Fitting a Minibinder to the Repressor ArsR

A surface that mixes aromatic rings, small hydrophobic groups and charged side chains poses a double problem: a binder must cover the nonpolar parts while compensating the polar groups it takes out of water. One such site lies on the archaeal arsenical resistance operon repressor ArsR, here the target of an 88-residue helical minibinder. All structures and binding effects described were predicted by computation, and none was measured.

Target sequence: MTVIPCSYDISSERLERVRELSRGDFKDVISIFKVLSDSTRLKILRMLEGDSLCVCVFVEVLGCRYSALSYHLKLLKEVGLIDCRREGNFLIYCLTGRGREVLKRIDEIEDLM

Starting binder: SAEELLEEIIEEMAEAVEEAIEKELPDDMIEQIIVHYMEKLKKVAKAKGLSKKVVEKALKEMKETVYEVAKDSIDKETLEKIIDGALN

Predicted starting complex, target first:
């Protein structure tokens, strides 16, 4: 079948560079943005910026049900922004290195607004 | 009264555990619910000047309540692990 030529005058080398830019797979970064698109999850990240925290602190400060909190923590952990460890009988959550860097970028975005 | 406050904490725990079971929350989260209400109970007992004997009785009641709430939904071996993880 006939290919309709591009009416805009562009060199094949420029066109190939543009095509290469379009080949990115953004699923990982989209996953992070989807997780960050929630007020409660952003608050959780902010709370962890200074220190690691047990589950009970999130419930106390946020006033949410355990089922809602469990879901938020699961999503944040699945995209690698937080992690947890057992400390005695407490489950303690902390930011990962990725979580800290992402939060820093959120600060930069907020500064633009 | 102080005793009524402890009973309210145990009732809140029972409701939170029931919901956690219904929503199929992971075992370690159910442990954290129990830990949360145990710590809340200890803090209230300390603030009210209650003896450690009263606290121990309340903690035993918490354990019994978790068993009663979960016995038909969680196998005994798993439930014992959850309770041991939370209270020990």

Each mutant was made from the best design so far, the incumbent, and compared with it. All changes were in the binder.

The first mutant carried Ala16→Asn in helix 1, where alanine had no steady target contact. The predicted verdict for binding was improvement. Asn16 lay against the target's Tyr66, although binder Met29 left that ring and binder Glu19 lost a hydrogen bond to the target's Ser67. The longer side chain probably reached surface that alanine could not. The change was kept.

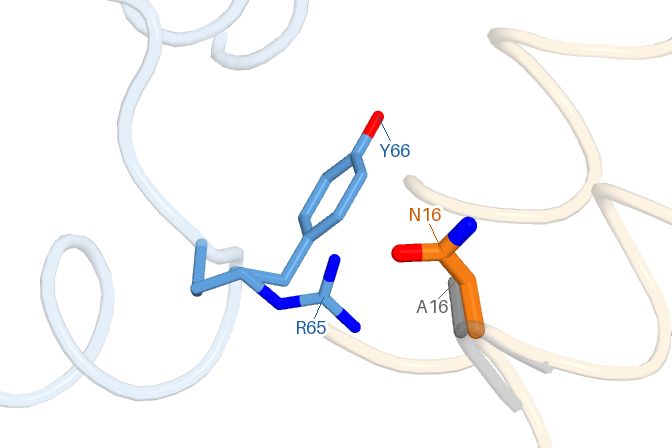
Ala16→Asn beside target Arg65 and Tyr66, with the old side chain gray, the new one orange and target residues blue. In every panel, a dashed line is a polar contact in that particular model; some don't hold up in repeat predictions, and the text doesn't count them.

His36→Asp, in helix 2, replaced a ring that touched the target's Cys56 and Tyr66 and hydrogen-bonded to the latter. Predicted affinity was roughly conserved, and the incumbent stayed. Aspartate preserved these contacts, suggesting that a polar partner for Tyr66 mattered more than a ring. Elsewhere, the bond to target Ser67 returned, while two to target Asn89 were lost.

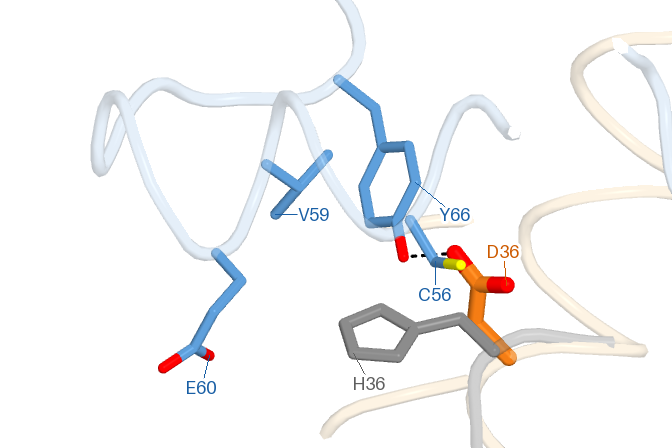
His36→Asp with target Cys56, Val59, Glu60 and Tyr66.

Glu31→Lys reversed a helix 2 charge that formed a salt bridge with the target's Arg86. Put simply, the binder was predicted to stick far less tightly. Lysine placed a positive charge beside the arginine, and a new bridge from binder Asp28 to Arg86 apparently could not compensate.

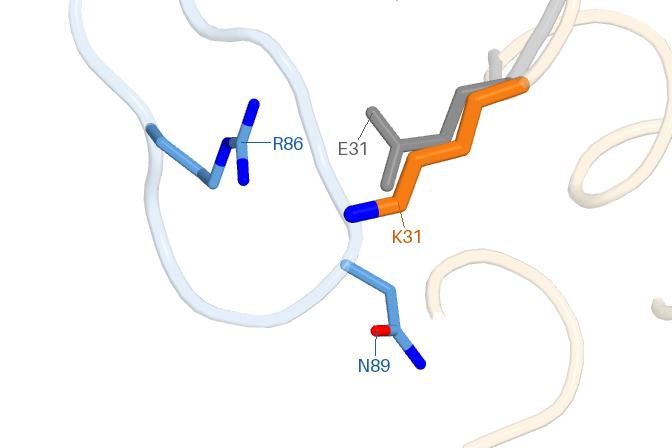
Glu31→Lys with target Arg86 and Asn89.

Glu19→Asp, Gln32→Phe, Glu39→Asp and Gly85→Ala came together. On the target, Glu19 had paired with Arg65, Glu39 had touched Phe90, and Gly85 had grazed Asn89. Gln32 had rested against target Val55, Phe90 and Leu91 while hydrogen-bonding to the backbone of Asn89 and Leu91. The set greatly impaired predicted binding, and no reliable placement emerged. Phenylalanine's side chain cannot make those hydrogen bonds, but its part was not isolated.

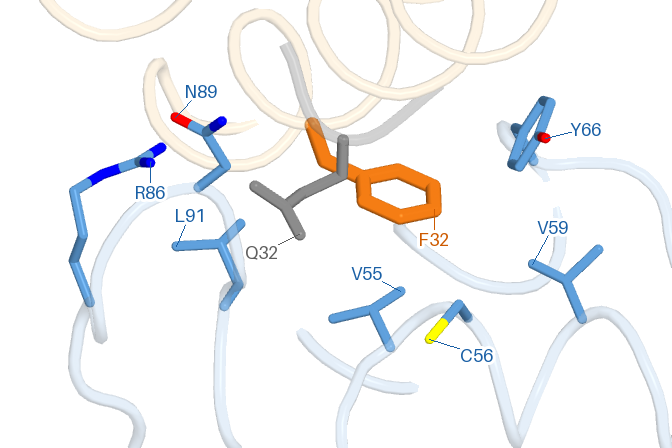
Gln32→Phe amid target residues including Val55, Asn89 and Leu91.

Leu5→Glu altered a helix 1 position with no steady target contact. In predicted binding it roughly matched the incumbent, which stayed. Glutamate made no lasting contact either, which probably explains the indifference.

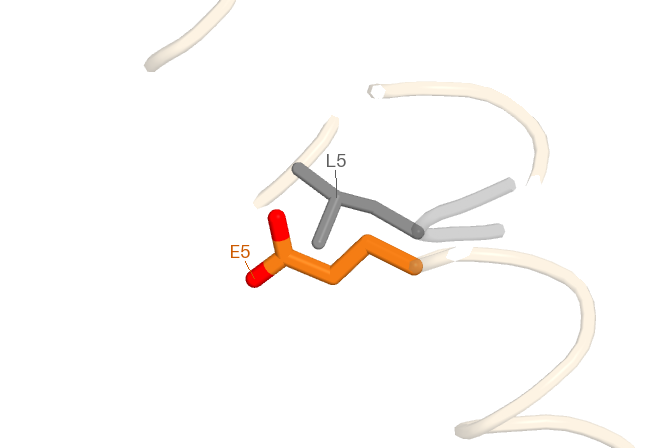
Leu5→Glu, with no target residue near enough to draw.

Another mutant combined Gln32→Trp, Val35→Leu, Gly85→Ser and Ala86→Asn. All four original residues lay at the target's Asn89 loop: Gln32 bonded to its backbone, Val35 touched Asn89 and Phe90, Gly85 brushed Asn89, and Ala86 made a backbone hydrogen bond to it. Binding was expected to be far worse, and the complex could not be modelled with confidence. Four larger side chains may have crowded the loop.

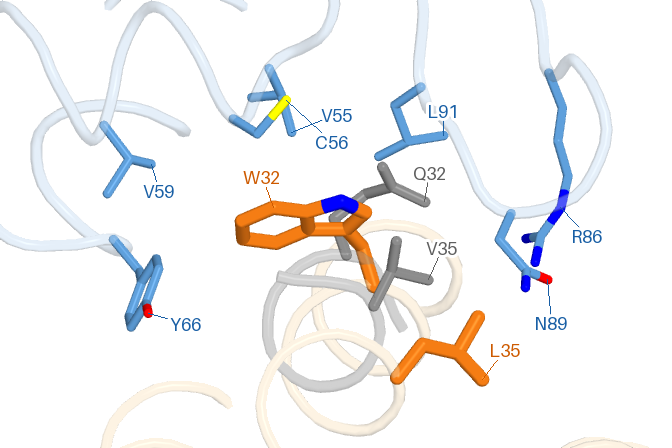
Gln32→Trp and Val35→Leu near target Val55, Asn89 and Leu91.

Glu19→Arg replaced the helix 1 partner in the salt bridge to the target's Arg65. The computed verdict was severe impairment. Two positive charges now stood close together, and binder His36 lost its packing against target Tyr66. Trading attraction for repulsion was the likely cause.

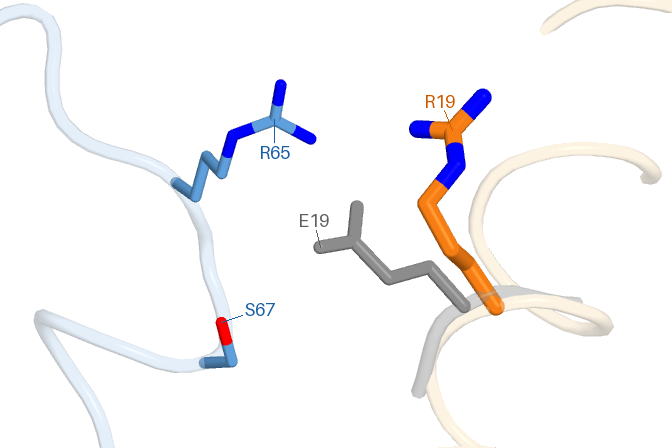
Glu19→Arg with target Arg65 and Ser67.

Glu19→Lys, Asp28→Arg, Met29→Phe and Glu31→Ile were introduced together. On the target, the glutamates had paired with Arg65 and Arg86, Asp28 had touched Leu91, and Met29 had covered Val55 and Ser70. Predicted affinity was badly compromised, with no dependable arrangement of the complex. Exchanging three acids for two bases and a hydrophobic group near two arginines plausibly contributed.

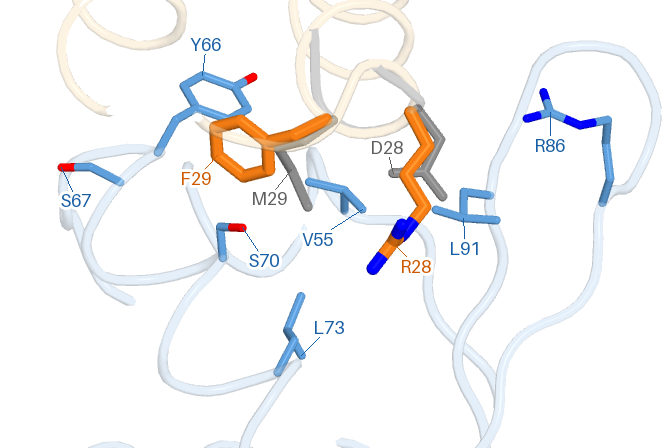
Met29→Phe and Asp28→Arg, laid onto the earlier design's pose, near target Val55, Ser70, Arg86 and Leu91.

Asp28→Glu and Val35→Phe were joined by Glu61→Arg and Lys81→Glu. Asp28 had touched the target's Leu91, and Val35 its Asn89 and Phe90, while the other two had no steady contact. This binder was predicted to stick less tightly. Glu28 and Phe35 kept the same partners, but binder Gln32 left target Val55, binder Glu39 left Phe90, and binder His36 lost its bond to Tyr66. Added bulk may have shifted helix 2.

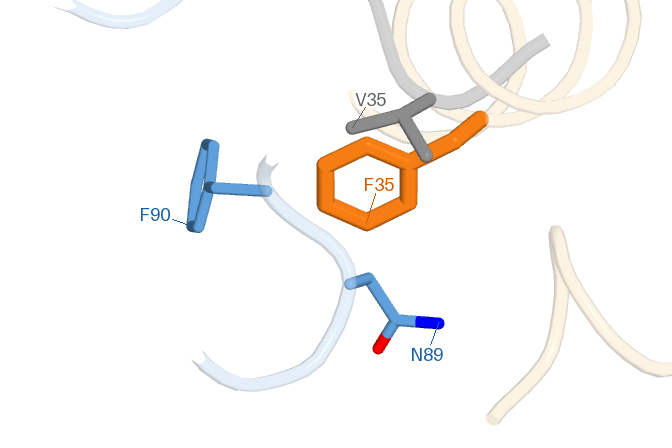
Val35→Phe with target Asn89 and Phe90.

Asn16→His, Ile33→Asn, Val35→Leu and Glu39→Asp altered the cover of two target rings, the first pair having touched Tyr66 and the second Phe90. Together they sharply weakened modelled binding. No trustworthy placement resulted, so contacts could not show which change was responsible.

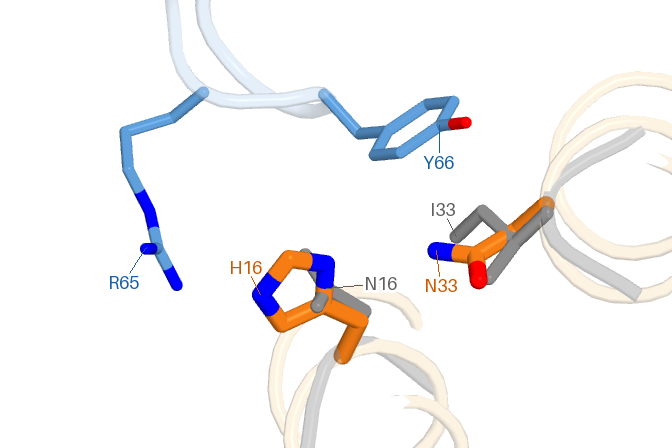
Asn16→His and Ile33→Asn, laid onto the earlier design's pose, with target Arg65 and Tyr66.

Tyr37→His exchanged a helix 2 ring that had no steady target contact. In predicted binding it outperformed the incumbent and took its place. His37 settled against the target's Tyr66, and neighbouring binder His36 gained contact with target Glu60. The smaller ring may have fitted where tyrosine could not.

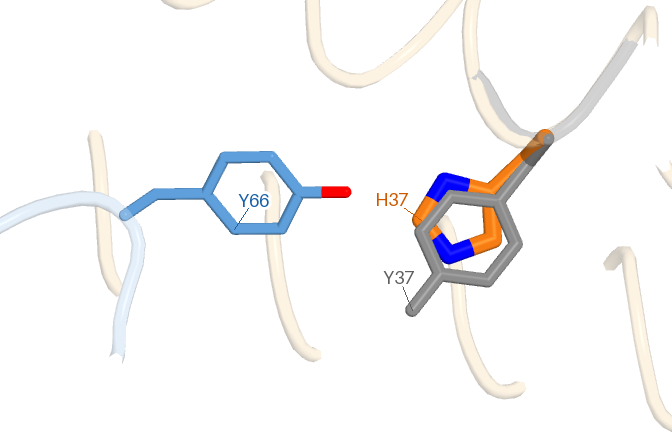
Tyr37→His with target Tyr66.

Met29→His, Ile33→Met, His36→Glu and Ala86→Gly followed. On the target, Met29 had touched Val55 and Ser70, Ile33 had touched Tyr66, and Ala86 had bonded to Asn89. His36 by now met target Cys56, Val59 and Glu60, with hydrogen bonds to Glu60 and Tyr66. Binding was expected to be far poorer, and the binder's position became uncertain. An acid facing Glu60 was one possible cause among several.

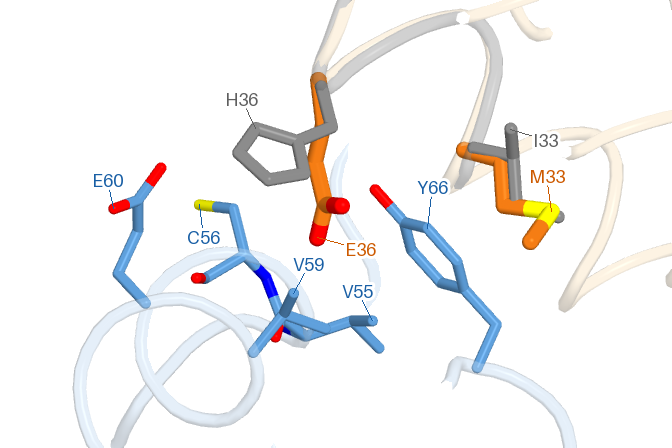
His36→Glu and Ile33→Met, laid onto the earlier design's pose, near target Cys56, Glu60 and Tyr66.

Glu56→Lys reversed a helix 3 charge with no steady target partner. The predicted verdict was essentially no change, and the incumbent remained. Lysine found no partner either, suggesting that charge mattered little away from the interface.

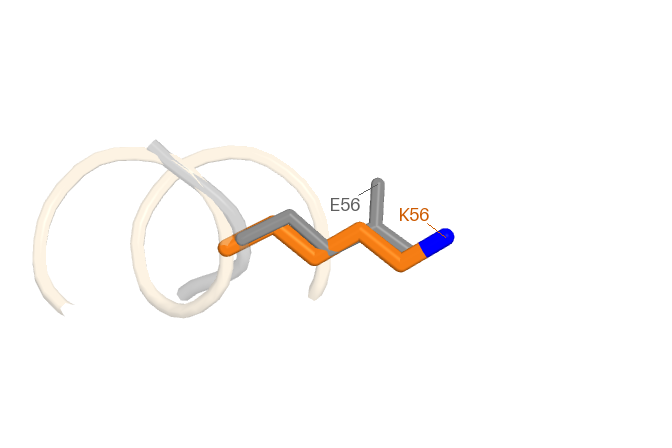
Glu56→Lys, with no target residue near enough to draw.

Glu31→Leu put a hydrocarbon in place of the acid paired with the target's Arg86. Predicted affinity was compromised. Leucine only grazed target Arg86 and Asn89, and binder His36 lost its packing against Glu60. Losing the bridge thus seemed costly even without repulsion.

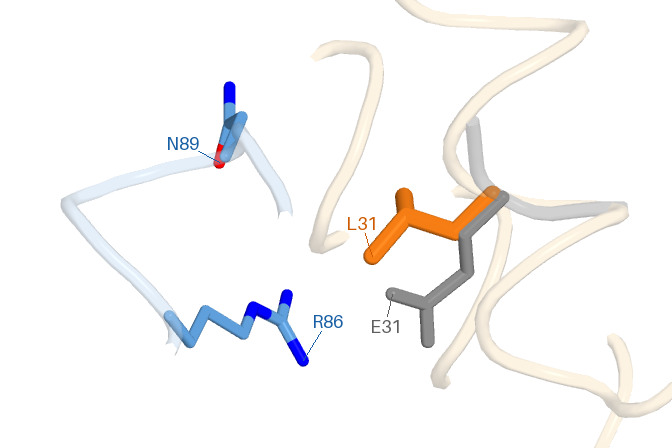
Glu31→Leu with target Arg86 and Asn89.

Glu31→Arg replaced the same salt-bridging acid with a long base. The binder was predicted to hold less tightly. Arg31 lay against the target's Arg86 despite their like charges. That packing, or a new backbone bond from binder Gly85 to target Asn89, may have softened the penalty seen with lysine, though the incumbents differed.

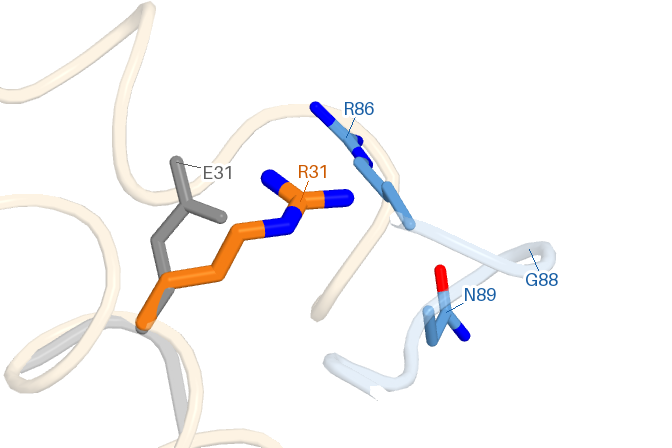
Glu31→Arg with target Arg86, Gly88 and Asn89.

Glu31→Asp, Glu39→Tyr, Lys53→Glu and Gly85→Asn came as a set. On the target, Glu31 had paired with Arg86, Glu39 had touched Phe90 and Gly85 had grazed Asn89, while Lys53 had no steady contact. The set improved predicted binding, and all four changes were carried forward. Asp31 kept the bridge, Asn85 brushed target Arg86 and Asn89, and Tyr39 and Glu53 made no lasting contact. These contacts did not explain the gain, and no single change could be credited.

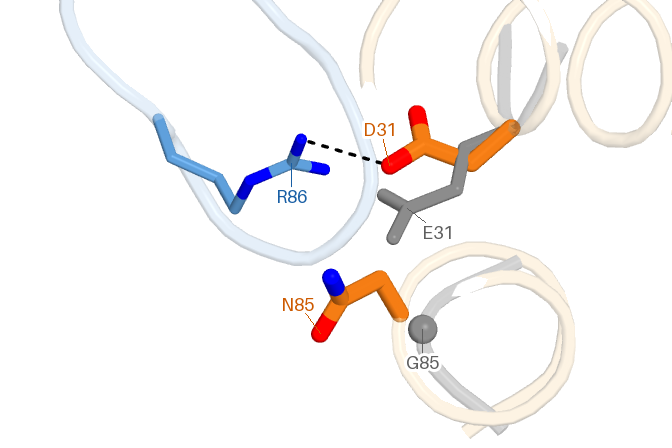
Glu31→Asp and Gly85→Asn with target Arg86.

Gln32→Val shortened the side chain that touched the target's Val55, Phe90 and Leu91 and bonded to its backbone. In predicted binding it fell far below the incumbent. Valine still met Val55 and Leu91 but lost Phe90 and both hydrogen bonds, and binder Ala86 lost its bond to Asn89. Hydrophobic contact apparently could not replace glutamine's reach and amide group.

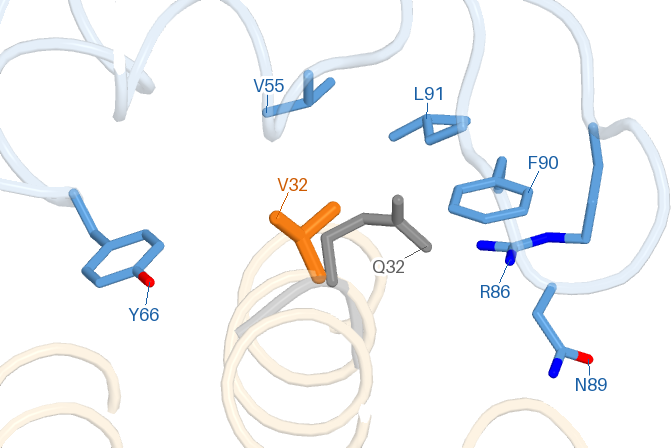
Gln32→Val near target Val55, Asn89, Phe90 and Leu91.

Leu25→Met, Asp28→Trp, Val35→Ser and His36→Phe spanned the interface. On the target, the binder's loop residue Leu25 had touched Tyr66, Ser67 and Ser70; Asp28, Leu91; Val35, Asn89 and Phe90; and His36, the patch around Glu60 and Tyr66. Binding was expected to be much weaker. Trp28 kept Leu91, but Met25 lost Ser70, Ser35 lost Asn89, and Phe36 met Cys56 and Phe90 without hydrogen bonds. Several losses probably added up.

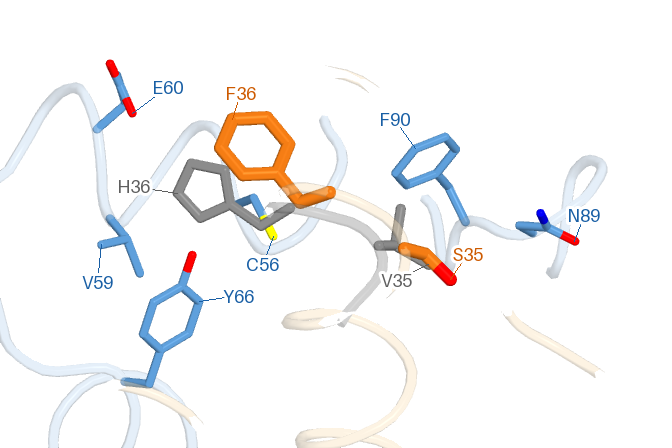
His36→Phe and Val35→Ser near target Cys56, Glu60, Tyr66, Asn89 and Phe90.

His36→Phe was also made alone, replacing the ring that bonded to the target's Glu60 and Tyr66. The predicted verdict was impairment, though less than with the preceding set. Phenylalanine touched target Cys56 and Tyr66 but made neither bond, and binder Asn16 moved from Tyr66 to Ser67. Since aspartate had been tolerated earlier, hydrogen bonding seemed to count for more here than aromatic bulk.

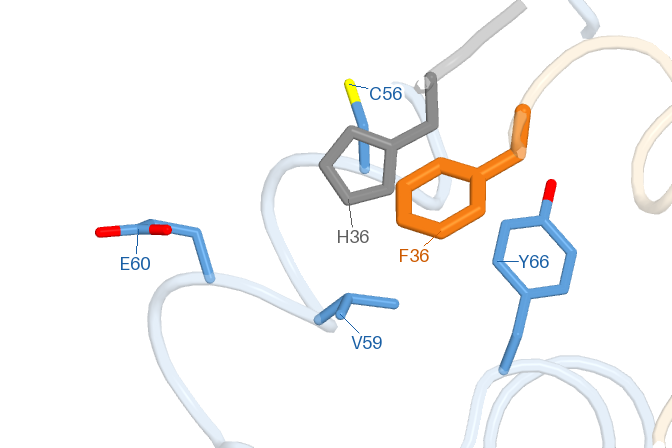
His36→Phe with target Cys56, Val59, Glu60 and Tyr66.

The best design overall therefore carried Ala16→Asn, Glu31→Asp, Tyr37→His, Glu39→Tyr, Lys53→Glu and Gly85→Asn. Its interface was modelled with confidence, and its predicted binding was far better than that of the start.

Final binder: SAEELLEEIIEEMAENVEEAIEKELPDDMIDQIIVHHMYKLKKVAKAKGLSKEVVEKALKEMKETVYEVAKDSIDKETLEKIIDNALN

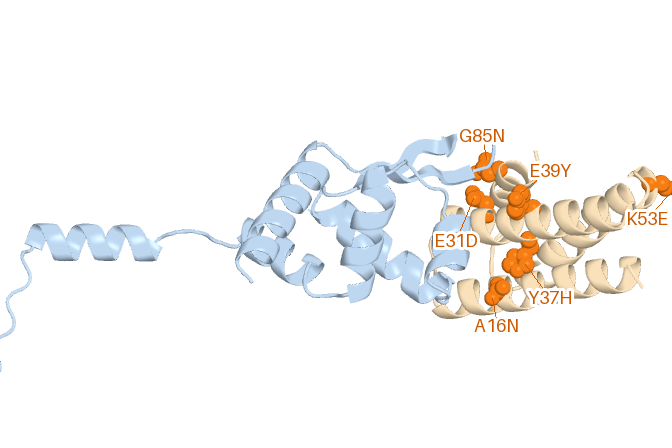
The final complex, with the target pale blue, the binder pale orange and side chains that differ from the start as orange spheres.

Against this site, the predictions favored acids at binder positions 19 and 31, facing the target's Arg65 and Arg86. They favored glutamine at 32, bonding to the backbone of target Asn89 and Leu91, and a hydrogen-bonding side chain such as histidine at 36, beside target Glu60 and Tyr66. They also favored surrounding Tyr66 with binder Asn16, Leu25, Ile33 and His37. Binder Met29 and Val35 covered target Val55 and Phe90, although, like Leu25 and Ile33, they were never changed alone. The predictions argued against positive charge opposite either arginine, and against trading the polar contacts at 31, 32 or 36 for purely hydrophobic ones.